Interviewer: The target is the cyanophage baseplate Pam3 plug gp18 domain-containing protein, or possibly one domain of it.

Target sequence: MSLRPYIPIEKDNLPEKFEFPFGIQTFIFGINYNSSEGYFTVDLYKADGTALVIGEKMVANQPLWSDVINPDMPAERIIPMDESDPTTDITFDNFGTNVRLYIDNLEEVND

Starting nanobody: EVQLVESGGGLVQAGGSLRLSCVASGITLGGSYNAWYRQPPGNERDWVATIFRGKPGYADSVKGRFTVSRDNAKNTLYLQMNSLEPEDTATYYCWDLFNYIWGQGTLVTVSS

The predicted pose of the binder on its target:
């Protein structure tokens, strides 16, 4: 059962950029689809346009940038997954319906 | 002054419908991440529905029964609640992520 908020994404509008704040900091997300290789990627920038991560591959059940050591990264965990089926892989067809970008504790994030 | 004011709560029979409204002043809702949360009696506040860049998102427990929408000209967020169940009984809160502001809440009671 989904109890977590997620970022609604329309895959048919990709590539897409949008602002999204976490705490007092605003970030810029770039969502892309690599049709040649069959996966989605995320770019992350600071509000001033400084790149933090480029081309992060979305892998099911793996939090984004979990292996990046940079104090400027958002503290929030953002996880592409199907909450009803942990064995689901990310495909173009299921992204935005079964598979979503969930955010742990979005409403509880401070500072 | 920045505030969100919810209205439209009340007592309703199971199977009924209610429409909640959240009017914003001092901020603009268009372009923001807006959400409805609810707090059942004696429990934590739970996410219900989101609207961001024209796209809705729903918790599984309300999907198909609730519809979130936003009227940017009226600076108002809505939650249409259909096929209400006793488990939907809660105080419903409007939230604006971009400005970190909550409404005061509106009580919905669904009786069997």
């Amino acid at each position: 059962m989904s109890l977590r908020p997620y970022i609604p994404i329309e895959k048919d509008n990709l590539p897409e950029k949008f602002e999204f704040p976490f705490g007092i900091q605003t970030f810029i997300f770039g969502i892309n689809y690599n049709s040649s290789e069959g996966y989605f990627t995320v770019d992350l920038y600071k509000a001033d346009g400084t790149a933090l991560v480029i081309g992060e591959k979305m892998v099911a059940n793996q939090p984004l940038w979990s292996d990046v050591i940079n104090p400027d990264m958002p503290a929030e965990r953002i996880i592409p997954m199907d909450e009803s089926d942990p064995t689901t892989d990310i495909t173009f067809d299921n992204f935005g319906t079964n598979v979503r970008l969930y955010i742990d504790n979005l409403e509880e994030v401070n500072d | 002054e920045v505030q969100l004011v919810e209205s439209g709560g009340g007592l309703v029979q199971a199977g009924g419908s209610l429409r909640l409204s959240c009017v914003a002043s001092g901020i603009t809702l268009g372009g923001s991440y807006n959400a409805w949360y609810r707090q059942p009696p004696g429990n934590e506040r739970d996410w219900v529905a989101t609207i961001f860049r024209g796209k809705p998102g729903y918790a599984d427990s309300v999907k198909g029964r609730f519809t979130v929408s936003r009227d940017n000209a009226k600076n108002t967020l809505y939650l249409q609640m259909n096929s209400l169940e006793p488990e939907d009984t809660a105080t419903y809160y409007c939230w604006d992520l971009f400005n970190y502001i909550w409404g005061q809440g509106t009580l919905v009671t669904v009786s069997s």

Designer: Every structure and binding outcome here is computed, with no laboratory measurement behind it.

Interviewer: Numbering straight along each chain, what happens with Arg53→Tyr + Gly57→Phe in the nanobody's CDR2?

Designer: Predicted affinity is far lower, and no reliable bound structure emerges. Arg53 forms a salt bridge with the target's Glu16 and rests against its Phe18, while Gly57 only grazes target Tyr6 and Pro8. Losing the charge or crowding the glycine's site could each be responsible.

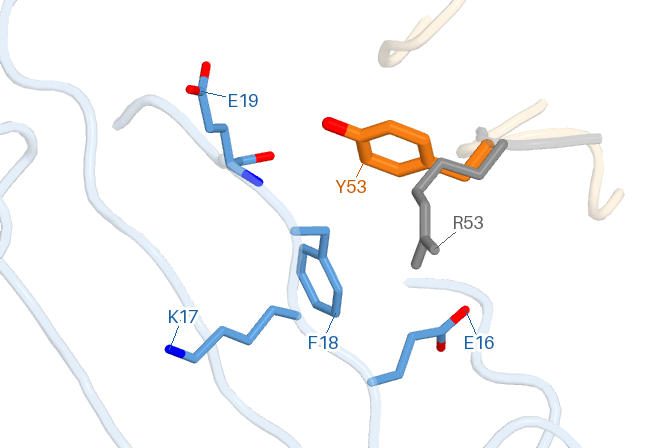
Arg53→Tyr is overlaid on the earlier pose near target Glu16 and Phe18, with the old side chain gray, the new one orange and target residues blue. These views use one predicted model apiece and draw its polar contacts as dashes; the discussion ignores those that don't recur across predictions.

Interviewer: What about Leu97→Met in CDR3?

Designer: Predicted affinity is lower. Leucine lies against the target's Phe20 and Leu106, and methionine keeps both and adds Pro21. The contacts don't explain the decline, though a branched, less flexible side chain may suit this hydrophobic patch better.

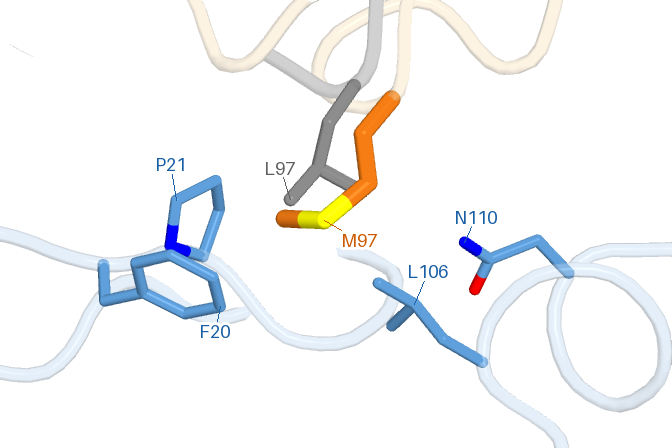
Leu97→Met is shown with target Phe20, Pro21 and Leu106.

Interviewer: And Phe52→Leu in CDR2?

Designer: That candidate has far lower predicted affinity. The phenylalanine ring touches four nonpolar target residues: Ile7, Pro8, Phe18 and Phe20. With leucine, the nanobody can't be placed with confidence. It is still hydrophobic, but probably too small to span that cluster.

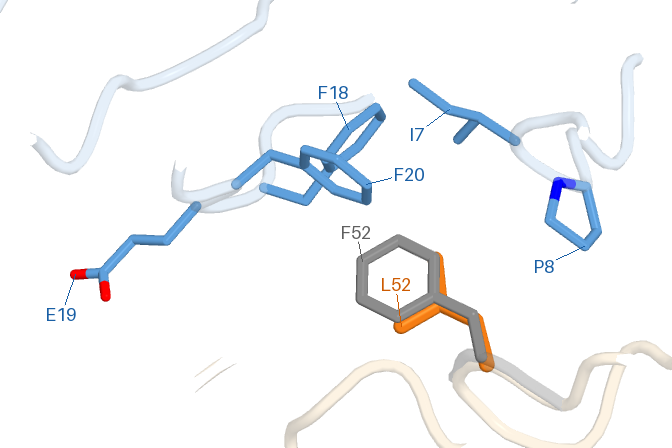
Phe52→Leu is overlaid on the earlier pose among target Ile7, Pro8, Phe18 and Phe20.

Interviewer: How does Tyr33→Phe in CDR1 fare?

Designer: Predicted affinity is much lower, with no dependable pose. Tyr33 hydrogen-bonds to the backbone of target Tyr6 while leaning on the target's Phe20 and Leu106. Phenylalanine lacks only the hydroxyl, which suggests that this bond helps anchor the nanobody.

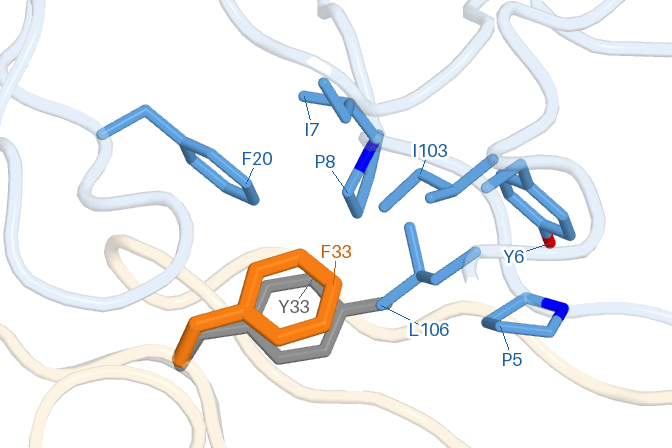
Tyr33→Phe appears beside target Tyr6, Phe20 and Leu106.

Interviewer: What comes of Phe52→Leu + Phe98→Tyr?

Designer: Far lower predicted affinity, and an uncertain complex. In the incumbent, the best design so far, Phe98 of CDR3 rests on the target's Pro21. Leucine at 52 does comparable damage alone, so we learn only that Tyr98 doesn't rescue it.

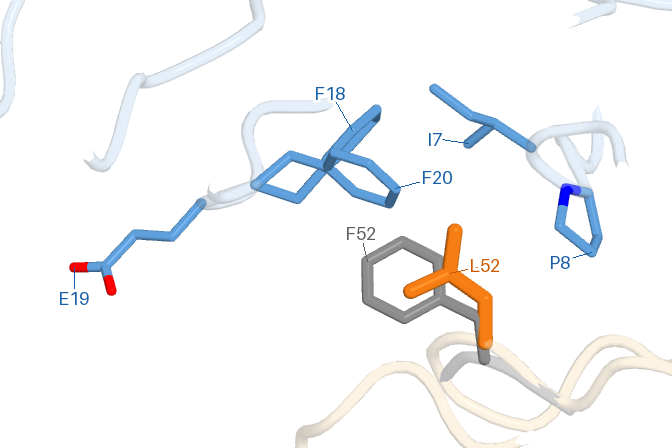
Phe52→Leu is superimposed on the earlier pose near target Ile7, Pro8, Phe18 and Phe20.

Interviewer: What does Pro56→Val do in CDR2?

Designer: It gives lower predicted affinity. Both residues merely brush the target's Tyr6 and Pro8, but the nanobody's Arg53 stops packing against target Glu16. Proline restricts the backbone, so its job may be to hold the loop in shape. The starting design remains the incumbent.

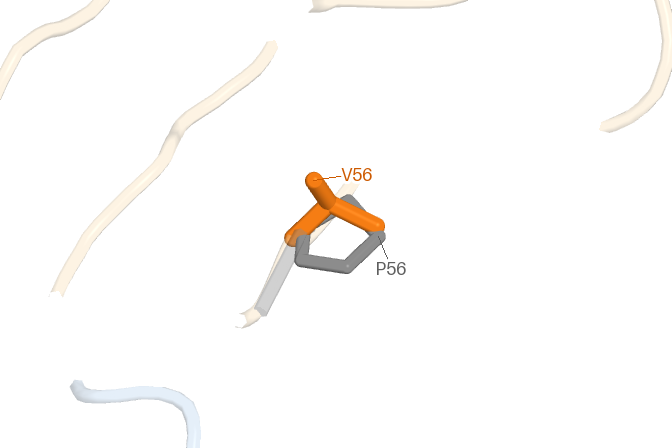
Pro56→Val is shown with no target residue near enough to draw.

Interviewer: And Arg53→Lys?

Designer: Predicted affinity is essentially unchanged, so arginine stays. Lysine reproduces the salt bridge to target Glu16 and the contact with target Phe18. A positive charge on a long side chain seems sufficient here.

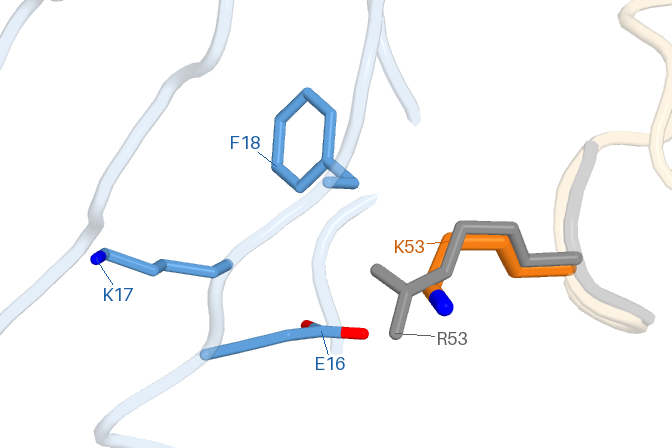
Arg53→Lys is drawn with target Glu16, Lys17 and Phe18.

Interviewer: How about Lys55→Leu, also in CDR2?

Designer: Predicted affinity is higher, and this candidate becomes the incumbent. Lysine lies against the target's Glu10 without forming a salt bridge. Leucine keeps that contact and adds the neighbouring Pro8 and Ile9, so a hydrophobic side chain plausibly makes better use of this loop. The nanobody's Arg53 loses its packing on target Glu16 but retains the salt bridge.

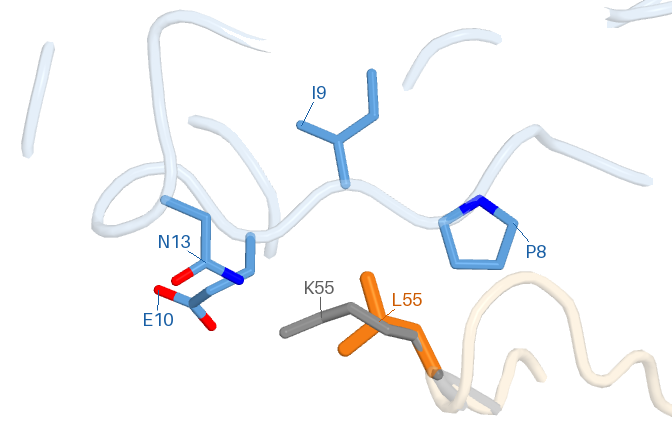
Lys55→Leu sits beside target Pro8, Ile9 and Glu10.

Interviewer: What happens with Phe98→Arg + Tyr100→Arg in CDR3?

Designer: The pair has higher predicted affinity and joins Leu55 in the incumbent. Position 98 rests on target Pro21 before and after. Tyr100, in the Leu55 design, packs against target Val109. The arginine replacing it hydrogen-bonds to the target backbone at Phe22 and Val109, packs against Gly23, Val109 and Asp111, and forms salt bridges with Glu76 and Asp111.

Nearby, the nanobody's Leu97 gains contact with target Phe22 and a backbone-to-backbone hydrogen bond with target Gly23. Its Tyr33 now packs on target Tyr6, while its Asp46 loses touch with target Leu3. Charge pairing at this acidic site is a likely contributor, but neither replacement is tested alone.

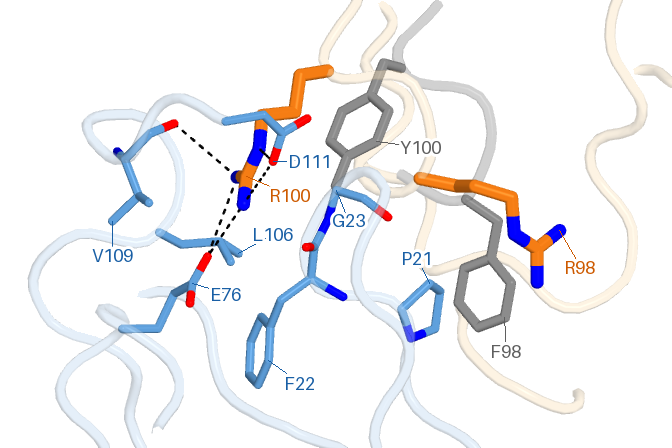
Tyr100→Arg + Phe98→Arg is shown with target Pro21, Phe22, Gly23, Glu76, Val109 and Asp111.

Interviewer: And Arg53→Met + Arg98→Leu?

Designer: Predicted affinity is far lower, and the binding arrangement is unresolved. Methionine cannot replace Arg53's salt bridge to target Glu16, and leucine alters the side chain resting on target Pro21. Lysine's tolerance at 53 fits a need for charge there, but either replacement could contribute.

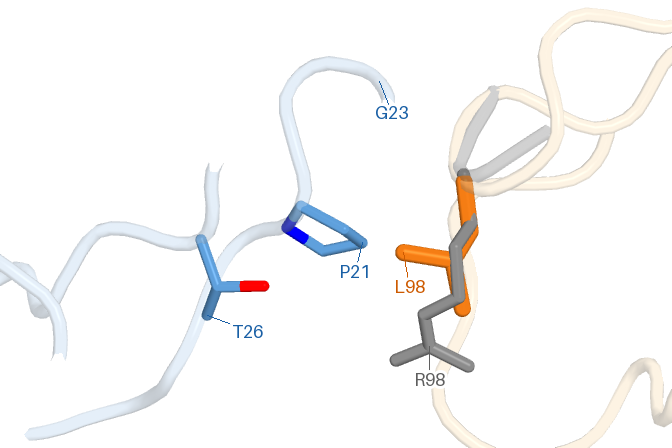
Arg98→Leu is overlaid on the earlier pose near target Pro21, Gly23 and Thr26.

Interviewer: Where does Phe52→Ile + Arg100→Tyr leave things?

Designer: With much lower predicted affinity and no trustworthy pose. Isoleucine removes the ring from the target's cluster around Phe18 and Phe20, and tyrosine cannot form salt bridges with its Glu76 and Asp111. Both losses could matter, and they can't be separated here.

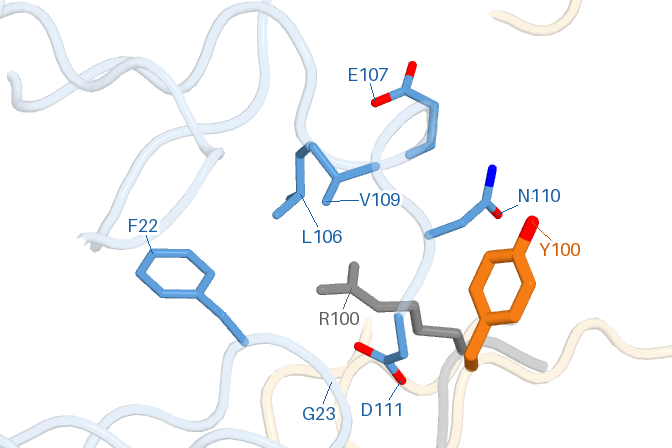
Arg100→Tyr is laid over the earlier pose near target Phe22, Gly23, Val109 and Asp111.

Interviewer: What about Tyr33→Val?

Designer: Here predicted affinity is far lower, without a credible bound structure. Valine has no hydroxyl to offer the backbone of target Tyr6, and it is probably too short to fill the ring's place against the target's Tyr6, Phe20 and Leu106.

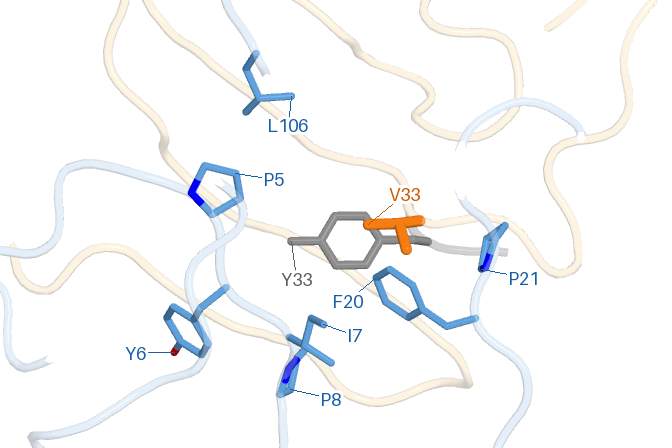
Tyr33→Val is drawn among target Tyr6, Phe20 and Leu106.

Interviewer: How does Arg98→Ala + Arg100→Leu turn out?

Designer: Much lower in predicted affinity. Alanine scarcely reaches target Pro21. Leucine only skims target Gly23, and the salt bridges and hydrogen bonds at position 100 disappear. The nanobody's Leu97 also loses target Phe22 and its backbone bond to Gly23, and Tyr33 stops packing on target Tyr6. This suggests that the arginines, singly or together, help seat the surrounding residues.

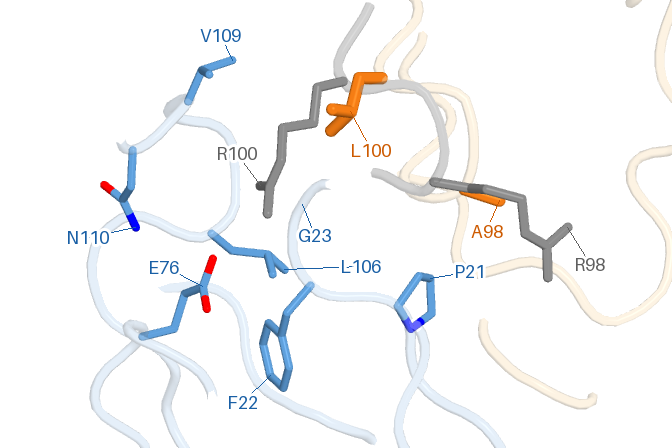
Arg100→Leu + Arg98→Ala appears with target Pro21, Gly23, Glu76 and Val109.

Interviewer: And Tyr33→Arg?

Designer: Predicted affinity is far lower, with the nanobody's placement uncertain. Arginine can donate hydrogen bonds, but it would put a charge where tyrosine meets the target's nonpolar Phe20 and Leu106. Length and bonding capacity alone apparently don't suffice.

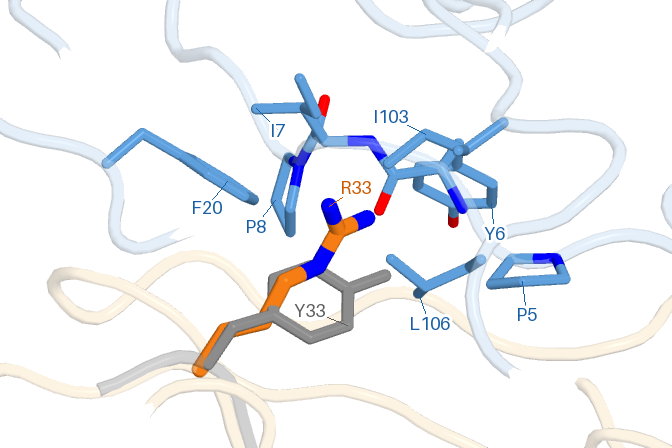
Tyr33→Arg is overlaid on the earlier pose near target Tyr6, Phe20 and Leu106.

Interviewer: What of Tyr33→Ile?

Designer: It too has much lower predicted affinity and no convincing pose. Isoleucine matches the hydrophobic character of target Phe20 and Leu106, but supplies neither a flat ring nor the hydrogen bond to target Tyr6. The site seems to need more than nonpolar bulk.

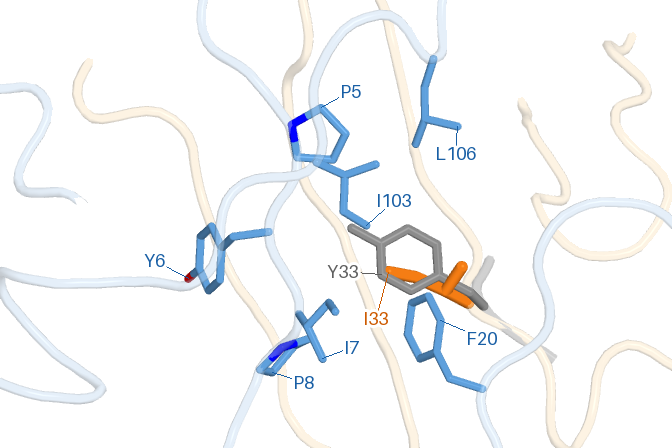
Tyr33→Ile is shown beside target Tyr6, Phe20 and Leu106.

Interviewer: How does Phe52→Asn fare?

Designer: Far lower predicted affinity results, and the complex can't be modelled reliably. A small polar amide replaces the ring lying against target Ile7, Pro8, Phe18 and Phe20. As with leucine, it probably leaves that surface poorly covered.

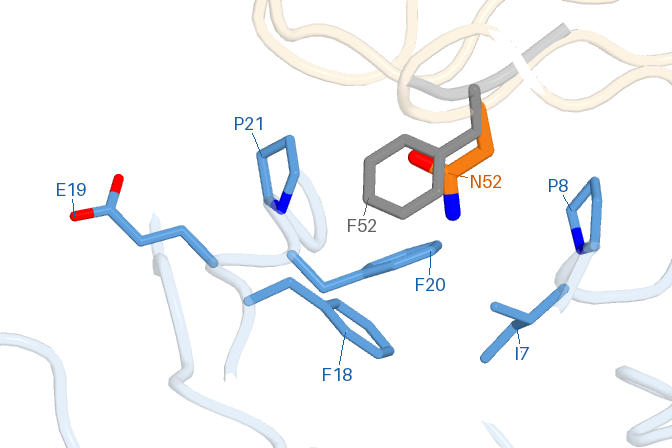
Phe52→Asn is superimposed on the earlier pose among target Ile7, Pro8, Phe18 and Phe20.

Interviewer: And Tyr58→Arg in CDR2?

Designer: Predicted affinity stays about level, and tyrosine is retained. Both residues hydrogen-bond to target Tyr6 through their own backbone, which probably explains why such a different side chain is tolerated.

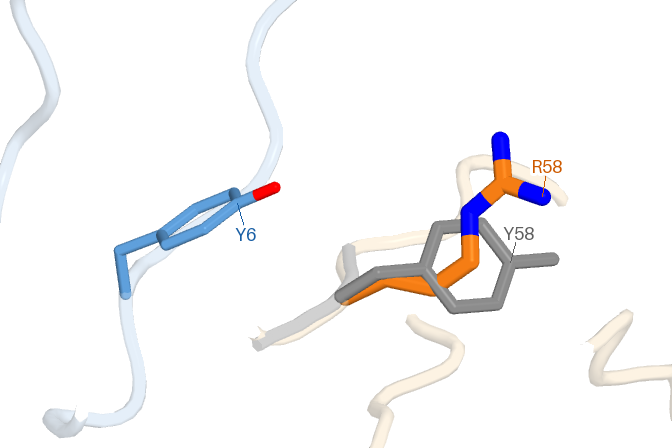
Tyr58→Arg is drawn with target Tyr6.

Interviewer: What does Tyr33→Phe do in the present incumbent?

Designer: Predicted affinity is lower, though less drastically than in the starting design, and this time a pose holds. Phenylalanine packs against the target's Pro5, Tyr6, Phe20 and Leu106 but lacks the hydrogen bond. The nanobody's Thr50 also loses target Pro8, and its Leu55 loses target Ile9. The replacements carried forward may cushion the loss, yet the hydroxyl still seems to matter.

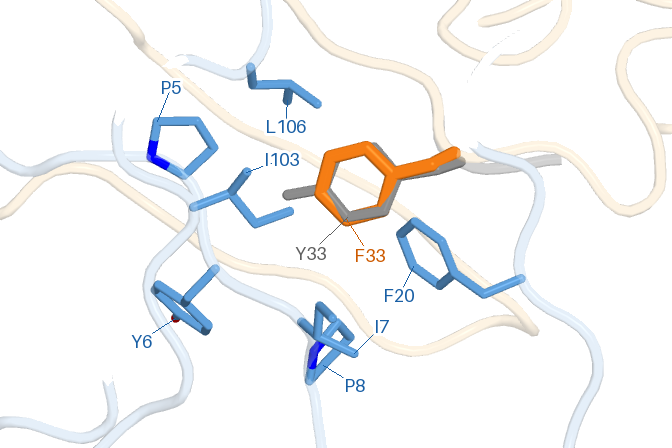
Tyr33→Phe is shown with target Pro5, Tyr6, Phe20 and Leu106.

Interviewer: Which design comes out best overall?

Designer: The one carrying Lys55→Leu + Phe98→Arg + Tyr100→Arg. Its predicted affinity is far higher than the starting nanobody's, and its interface is modelled with confidence.

Final nanobody: EVQLVESGGGLVQAGGSLRLSCVASGITLGGSYNAWYRQPPGNERDWVATIFRGLPGYADSVKGRFTVSRDNAKNTLYLQMNSLEPEDTATYYCWDLRNRIWGQGTLVTVSS

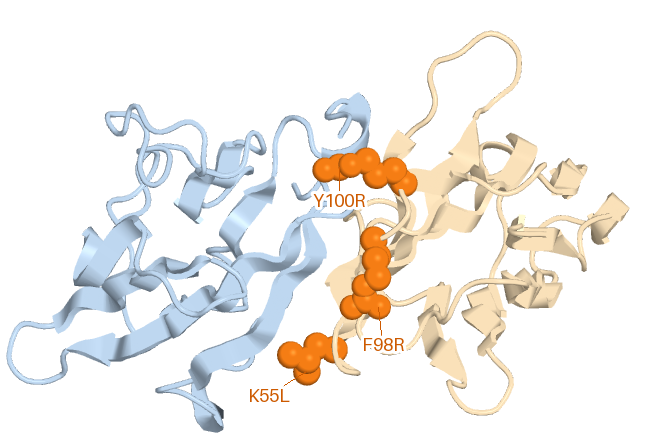
The whole final complex shows the target in pale blue and the nanobody in pale orange, with side chains that differ from the start as orange spheres.

Interviewer: What does this target want from a binder?

Designer: The predictions favor two aromatic anchors. Tyrosine at 33 combines a ring against the target's Phe20 and Leu106 with a hydrogen bond to its Tyr6 backbone. Phenylalanine at 52 covers the target's Ile7, Pro8, Phe18 and Phe20. Beside these, leucine is favored at 55, along the target's Pro8 to Glu10, and over methionine at 97.

They also favor positive charge facing acidic residues: arginine or lysine at 53 for target Glu16, and arginine at 100 for target Glu76 and Asp111, supported only in combination with Arg98. Position 58 bonds through its backbone and accepts tyrosine or arginine. The framework's Tyr37, Trp47 and Trp102, along with Trp95 in CDR3, also touch the target, but their importance is untested.

The predictions argue against removing the hydroxyl at 33, replacing either anchor with a smaller side chain, or putting a charge at 33. Exchanging Pro56 for valine is also disfavored, and so is stripping the charge from 53 or 100, although that evidence comes only from paired replacements.